Side-chain replacements in a minibinder against a DUF4031 protein

The target was a DUF4031 domain-containing protein from Pseudomonadota.

Target sequence: MAVYVDAPRHRVGRMVMCHMLADSMEELLAMADRIGVARKWFQPVSHPHFDICKAMRAKAVAAGAIEVERRQLVDVMKRYRSKWFADLDERAAVEAAKAACASRTRSRTKEIRHD

Starting binder sequence: PKNRILTEEQKEAQLLWLDAQGYTEAFREFYRLVRSGQPITVREAERILSRYDIPFKASNVEAQ

The two are predicted to dock like this:
């Protein structure tokens, strides 16, 4: 499991922000939940990430996030995006199978036939 | 304008955002349209999200 944060680089109002990325969506969302960053702040562009303030960055590092330089972050972004799209087709297939199973179950309870 | 066609990047961004929020049914419906290859307008994207009571924001699909 790996979650990454870069250096705080930009002031937004009273906050200095950095990027938080991970090797997978699951790891990214788990860290966001753990440090108290609401999932609504998820940024899908240009890569799955959160923009977090210095206080949240400190919490992420204490929870095991790896501090990286901008160059390392670019590599993480490319690997993560490729993996996510490969996993997307698999997840869609699982969801389609679940929907088909639920429909069959509903049909069986409504009409039971012997063969 | 709402007749604007979503770019590939915008479609991907919308899917990522729906996935992160846990909007499984909206995700499935939107992904089905993406897989169909048909152009998707902003109006159609809004219609899908409104069906699931999800507010559409252009910022969810815009590149940075």
């Amino acid at each position: 499991m790996a979650v990454y944060v870069d250096a705080p680089r930009h002031r937004v109002g009273r906050m200095v922000m950095c990027h938080m990325l991970a090797d997978s969506m699951e790891e990214l969302l788990a860290m966001a939940d753990r440090i108290g960053v609401a999932r609504k702040w998820f940024q899908p562009v240009s890569h799955p990430h959160f923009d977090i303030c210095k206080a949240m960055r400190a919490k992420a590092v204490a929870a095991g996030a790896i501090e990286v330089e901008r160059r390392q972050l670019v590599d993480v972004m490319k690997r993560y995006r490729s993996k996510w799209f490969a996993d997307l087709d698999e997840r869609a297939a699982v969801e389609a199978a679940k929907a088909a199973c639920a429909s069959r179950t509903r049909s069986r309870t409504k009409e039971i036939r012997h063969d | 304008p709402k007749n604007r066609i979503l770019t590939e990047e915008q479609k991907e961004a919308q899917l990522l955002w729906l996935d992160a929020q846990g909007y499984t049914e909206a995700f499935r419906e939107f992904y089905r349209l993406v897989r169909s290859g048909q152009p998707i307008t902003v109006r159609e994207a809004e219609r899908i999200l409104s069906r699931y009571d999800i507010p559409f924001k252009a910022s969810n699909v815009e590149a940075q």

All structures described here, like all gains, losses and neutral effects, were estimated by computation rather than measured.

The first candidate carried Leu16→Val in the binder's first helix, and it scored below the starting design. Leu16 had rested against the target's Phe42, Pro44, Pro48 and Trp84, whereas the valine variant could not be placed reliably. Valine is shorter and less suited to helices, and either property may have mattered. The starting design remained the baseline, the best design so far.

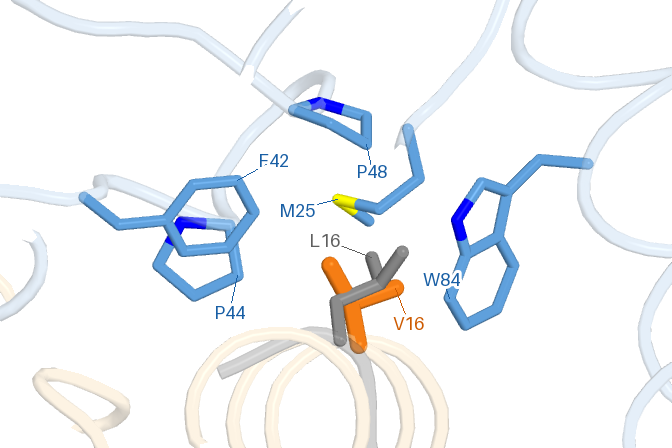
Leu16→Val near target Phe42, Pro44, Pro48 and Trp84, with the old side chain in gray, the new one in orange and target residues in blue. Dashes in these pictures mark polar contacts in a single prediction; the text goes by what most predictions agree on, which may be fewer bonds.

With Leu16→Phe, the modelled interface improved greatly. The ring kept the contacts with target Pro44, Pro48 and Trp84, though not Phe42. Binder Ala13, Leu15 and Asp19 gained contacts with target Val45, Trp84 and Met25, respectively, while binder Gln21 lost its hydrogen bond to the backbone of target Arg39. Aromatic rings pack well against proline and tryptophan, which probably seated the helix better. This candidate became the baseline.

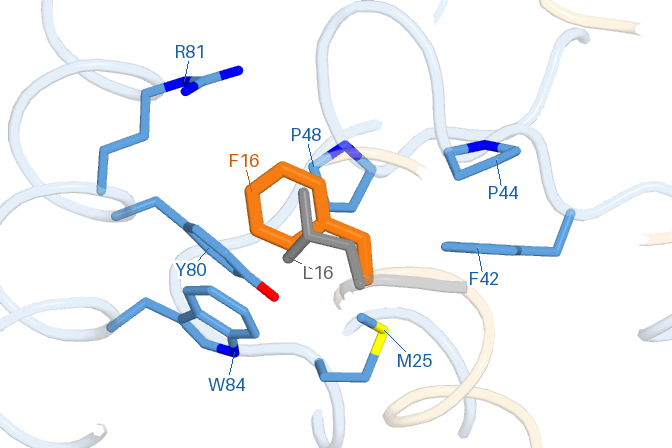
Leu16→Phe among target Met25, Phe42, Pro44, Pro48 and Trp84.

Ser59→Tyr, in a loop near the binder's C terminus, was predicted to weaken binding. Serine had made no consistent contact with the target, while tyrosine lay against target Pro44 and Val45. The added packing did not explain the decline, and the baseline kept its serine.

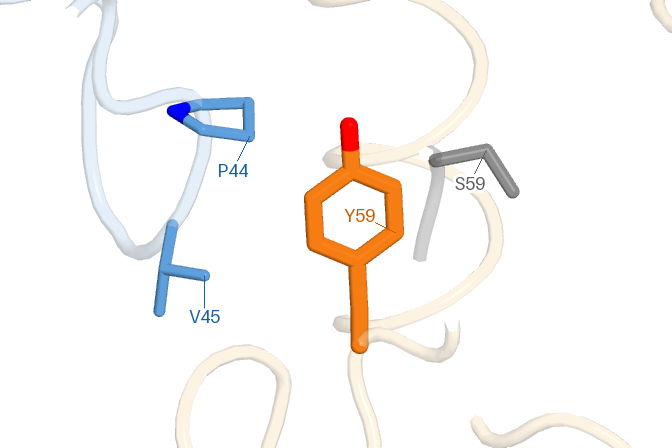
Ser59→Tyr beside target Pro44 and Val45, with the old binder superimposed on the new pose.

The replacement Asp19→Phe, in the first helix, was expected to hurt. Aspartate had touched target Met25, accepted a hydrogen bond from Trp84 and formed a salt bridge with Arg91. Phenylalanine packed against target Met25, Leu29, Leu88 and Arg91 but could form neither polar link. Although binder Phe16 and Ala20 also made new contacts, the gains apparently did not repay the losses, and the replacement was dropped.

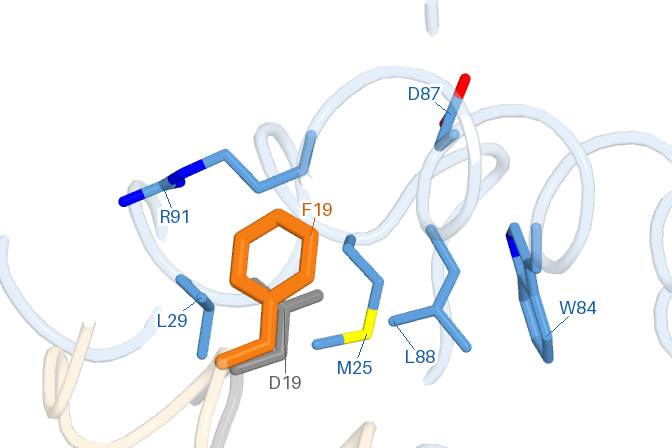
Asp19→Phe with target Met25, Leu29, Trp84, Leu88 and Arg91.

The candidate bearing Phe16→Met scored far below the baseline. Methionine still reached target Pro44, Pro48 and Trp84, and added Phe42. Binder Gln21 regained its hydrogen bond to target Arg39, and binder Ala13 left target Val45. This resembled the original leucine arrangement, suggesting that a flexible chain could touch the same surface without supporting the interface as a flat, rigid ring did.

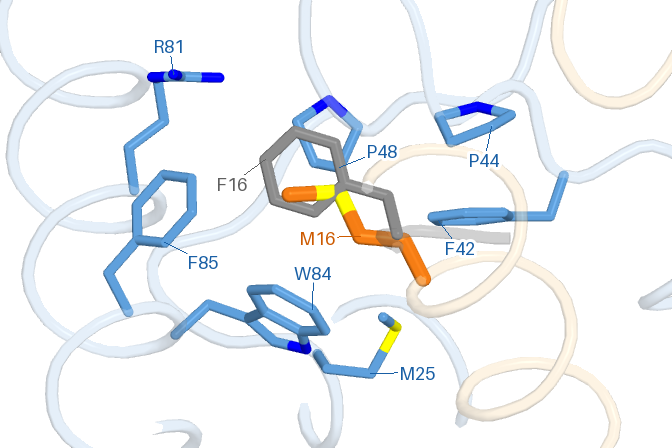
Phe16→Met surrounded by target Phe42, Pro44, Pro48 and Trp84.

One helical turn earlier, Glu12→Trp was predicted to destabilize the complex severely. Glutamate had formed a salt bridge with target Arg81 and leaned on Phe85; tryptophan met target Leu88 instead. Binder Phe16 picked up contacts, but Ala13, Leu15 and Asp19 each lost some packing. Exchanging a charge pair for a bulky ring may have shifted the helix unfavorably.

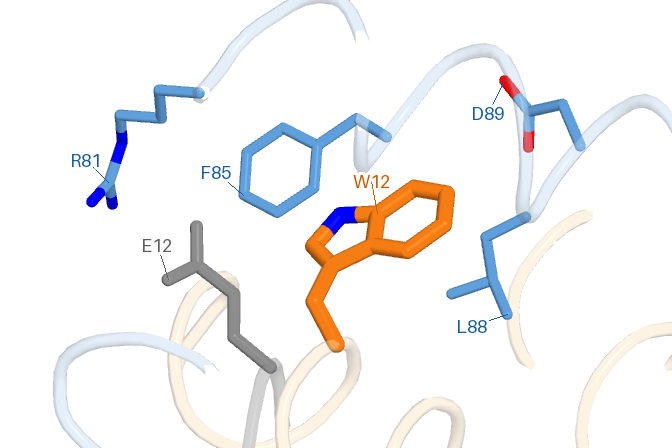
Glu12→Trp near target Arg81, Phe85, Leu88 and Asp89.

After Leu15→Trp, also in the first helix, the modelled interface deteriorated sharply. Leucine had lain against target Trp84, and the variant gave no dependable arrangement of the complex. The large indole may have lacked room there, although no reliable contacts were available to confirm this.

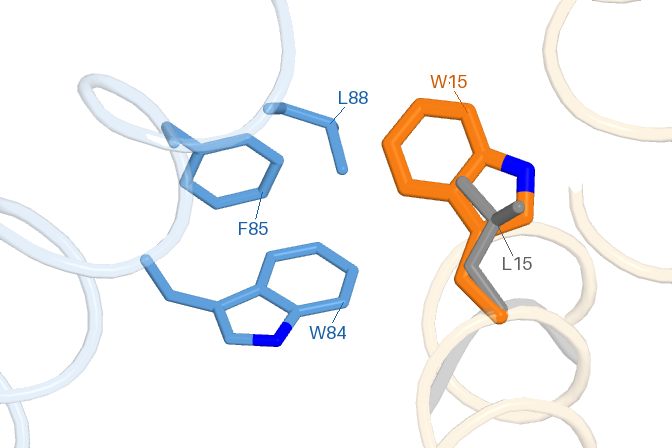
Leu15→Trp, overlaid on the earlier design's pose, beside target Trp84, Phe85 and Leu88.

Farther along that helix, Ala20→Tyr was expected to hurt considerably. The methyl group of alanine had sat against target Met25 and Phe42. With tyrosine, the binder's position became uncertain. A spot where so short a side chain already reached the target probably had little space for a ring.

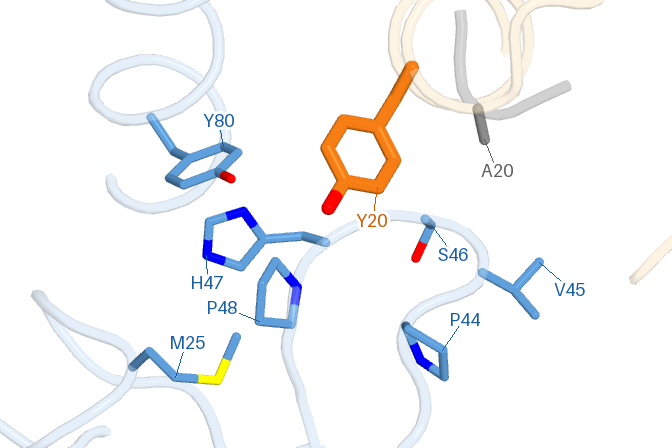
Ala20→Tyr with target Met25, Pro44, Pro48 and Tyr80.

Ala20→Lys was predicted to weaken binding greatly. Again no convincing complex emerged to replace the one in which alanine met target Met25 and Phe42. Lysine would have brought a charge to a nonpolar patch, but the similar result with uncharged tyrosine pointed to size as the shared difficulty. Alanine stayed.

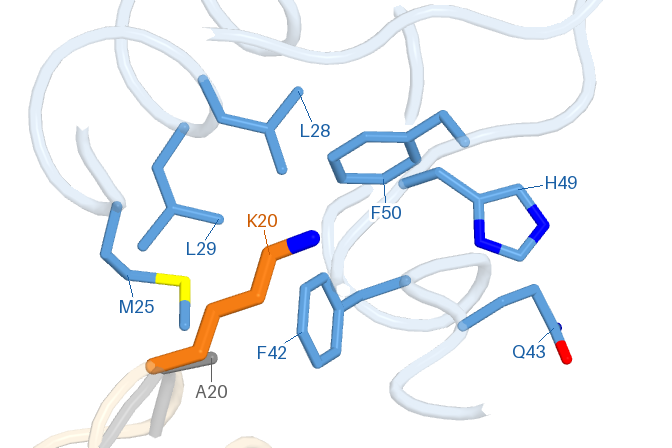
Ala20→Lys, placed on the earlier design's pose, near target Met25, Leu28, Leu29 and Phe42.

The next candidate, Phe16→Glu, scored far below the baseline. The ring that had covered target Pro44, Pro48 and Trp84 was gone, and the binder had no well-defined placement. Removing water from a carboxylate is costly, and this largely nonpolar surface probably offered little in return.

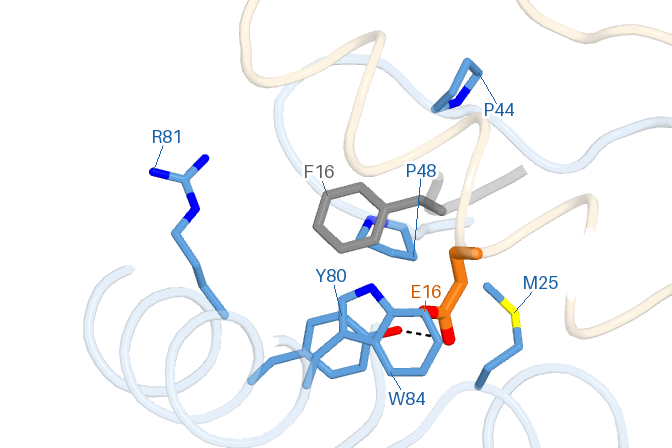
Phe16→Glu among target Met25, Pro44, Pro48, Arg81 and Trp84.

With Asp19→Asn, the modelled interface deteriorated markedly. Asparagine made only a hydrogen bond to target Arg91, in place of the salt bridge, and lost both the hydrogen bond to Trp84 and the packing against Met25 and Trp84. Because the two side chains are nearly equal in size, the comparison suggested that the charged carboxylate itself mattered.

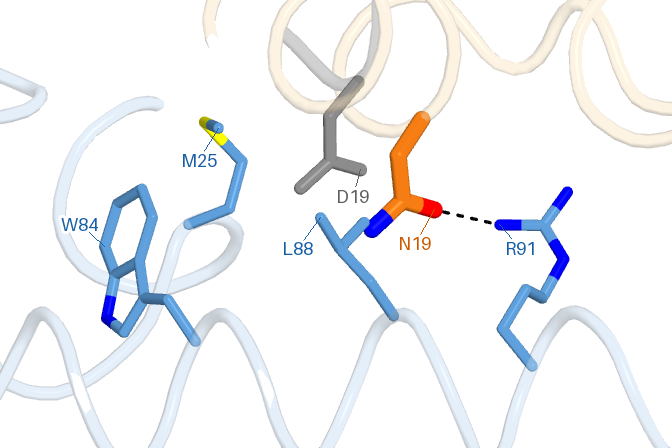
Asp19→Asn beside target Met25, Trp84, Leu88 and Arg91.

Asp19→Glu was predicted to strengthen binding. Glutamate preserved the contact with target Met25 and the hydrogen bond to Trp84, while giving up the packing against Trp84 and the salt bridge with Arg91. Binder Phe16 also gained a contact with target Met25. The salt bridge thus appeared dispensable, and the longer side chain may have presented its carboxylate to the tryptophan's ring NH more comfortably. The baseline now carried both Phe16 and Glu19.

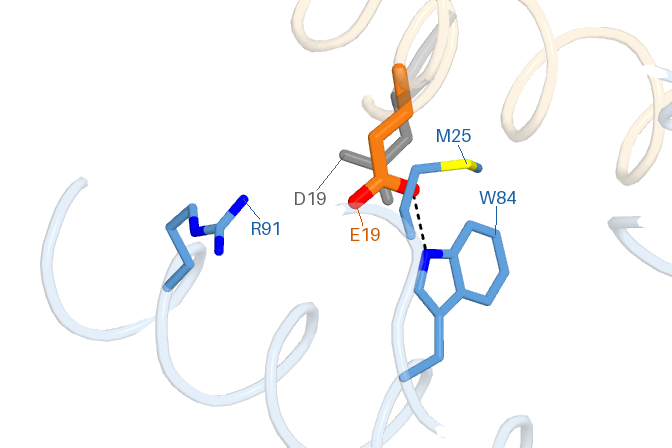
Asp19→Glu with target Met25, Trp84 and Arg91.

In the binder's third helix, Glu44→Asp scored about level with the baseline. Neither side chain engaged the target in a sustained way, so shortening the acid presumably had little to disturb at the interface. The replacement was not carried forward.

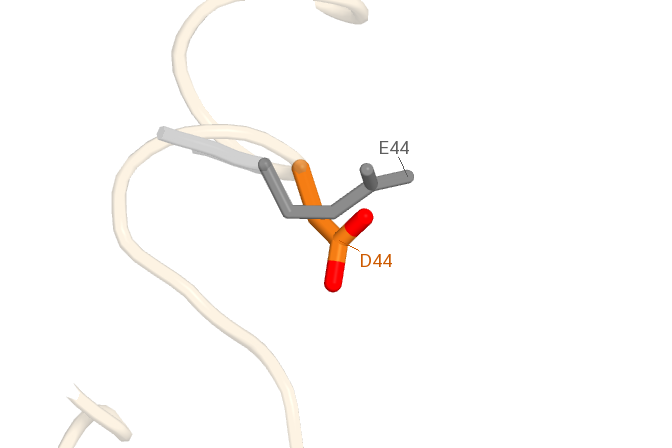
Glu44→Asp, with no target residue near enough to be drawn.

Ala63→Pro, in the binder's terminal loop, left the modelled interface neither better nor worse. Alanine had only grazed target Val45, and proline made no lasting contact. Elsewhere, binder Trp17 gained target Phe42 while binder Phe16 lost target Pro44, shifts that may have offset each other. The baseline was unchanged.

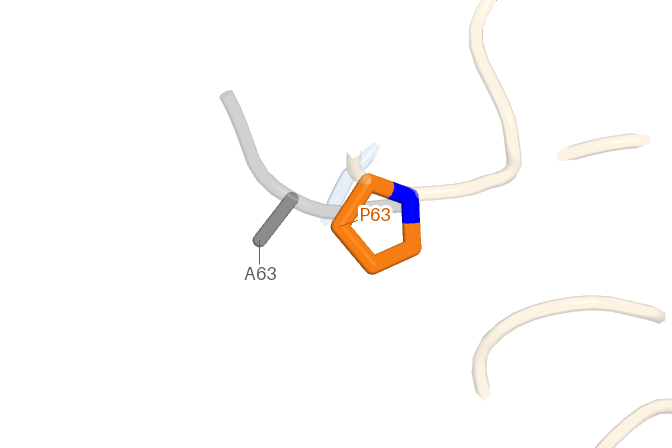
Ala63→Pro, with the old binder superimposed on the new pose and no target residue within drawing range.

Tyr31→Arg, in the second helix, was predicted to destabilize the complex substantially. Tyrosine had packed against target Leu88 and formed a hydrogen bond with Asp89. Arginine could in principle pair with that aspartate, yet no trustworthy binding geometry was found. The site seemed to favor a ring for packing combined with a hydroxyl for hydrogen bonding.

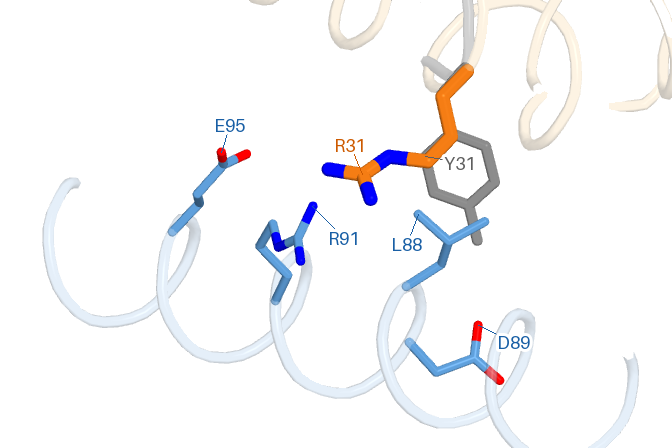
Tyr31→Arg, overlaid on the earlier design's pose, near target Leu88, Asp89, Arg91 and Glu95.

The replacement Phe16→Asp was expected to hurt badly. In this baseline, phenylalanine touched target Met25, Pro44, Pro48, Arg81 and Trp84; with aspartate, the binder could not be positioned with confidence. As with glutamate, the nearby target arginine apparently could not compensate for putting an acid where a broad nonpolar face had been.

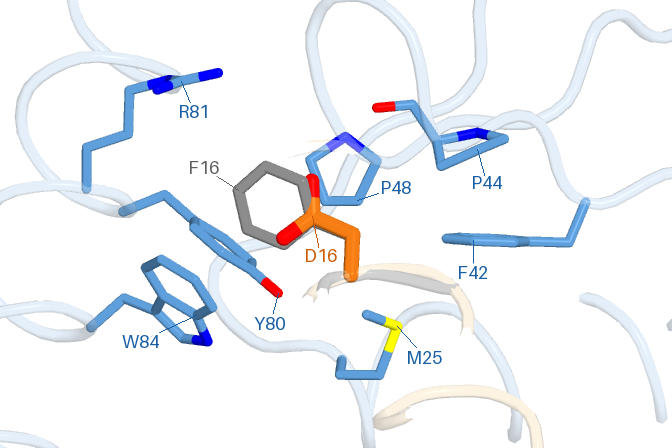
Phe16→Asp, placed on the earlier design's pose, among target Met25, Pro44, Pro48, Arg81 and Trp84.

Glu62→Tyr, in the terminal loop, had no appreciable effect on predicted binding. Glutamate had just brushed target Val45, and tyrosine found no regular partner. A ring with nothing to rest against presumably contributed little, and it was not retained.

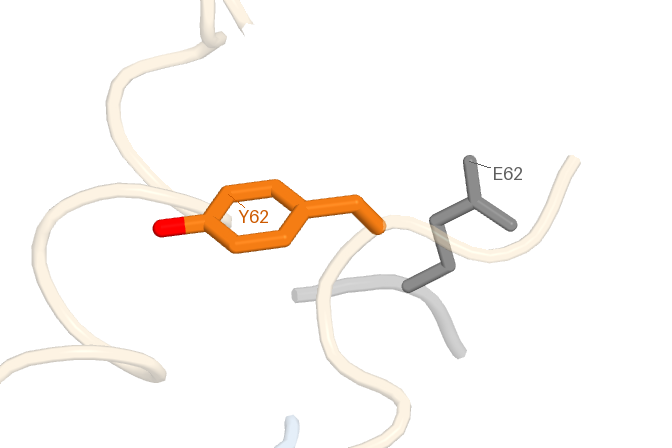
Glu62→Tyr, with the old binder overlaid on the new pose and no target residue close enough to show.

Phe16→Met, now made with Glu19 present, scored far below the baseline. Methionine kept target Met25, Pro44, Pro48 and Trp84, and exchanged Arg81 for Phe42. Gains elsewhere included a salt bridge from binder Glu19 to target Arg91, but binder Glu9 lost its packing against target Val45 and its hydrogen bond to Ser46, and binder Ala20 parted from target Met25. A large decline in both backgrounds supported the inference that position 16 benefited from an aromatic ring.

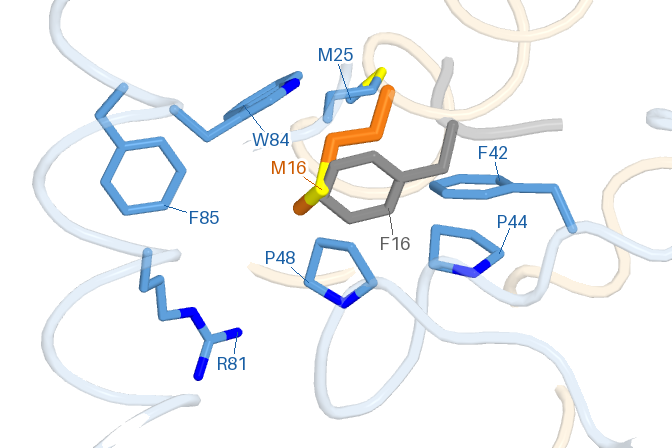
Phe16→Met with target Met25, Phe42, Pro44, Pro48, Arg81 and Trp84.

The best design overall combined Leu16→Phe with Asp19→Glu. It scored far above the starting design, and its interface was predicted with confidence.

Final binder sequence: PKNRILTEEQKEAQLFWLEAQGYTEAFREFYRLVRSGQPITVREAERILSRYDIPFKASNVEAQ

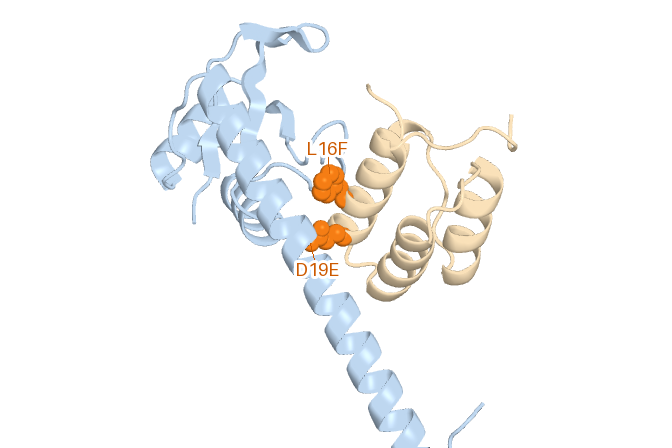
The whole final complex, with the target in pale blue, the binder in pale orange and the side chains that differ from the start as orange spheres.

Taken together, the predictions favored a binder whose first helix lay against both the target loop containing Pro44 and Pro48 and the target helix bearing Trp84. At binder position 16 they preferred phenylalanine to every aliphatic or acidic alternative tried. Around it they favored glutamate at 19, hydrogen bonded to target Trp84; glutamate at 12, paired with target Arg81; a moderately sized leucine at 15; and a small alanine at 20, against target Met25 and Phe42. In the second helix, they favored Tyr31 against target Leu88 and Asp89. Binder Glu9, Ala13, Trp17 and Phe27 also met the target, and Arg28 formed a salt bridge with target Glu95, but these positions were not varied.

The predictions disfavored tryptophan at binder positions 12 and 15, large side chains at 20, loss of the carboxylate at 19 and arginine at 31. Replacements in the third helix and terminal loop brought no computed benefit, even when they added contacts. What the modelled target appeared to reward was a well-fitted aromatic ring, flanked by acidic side chains within reach of their polar partners.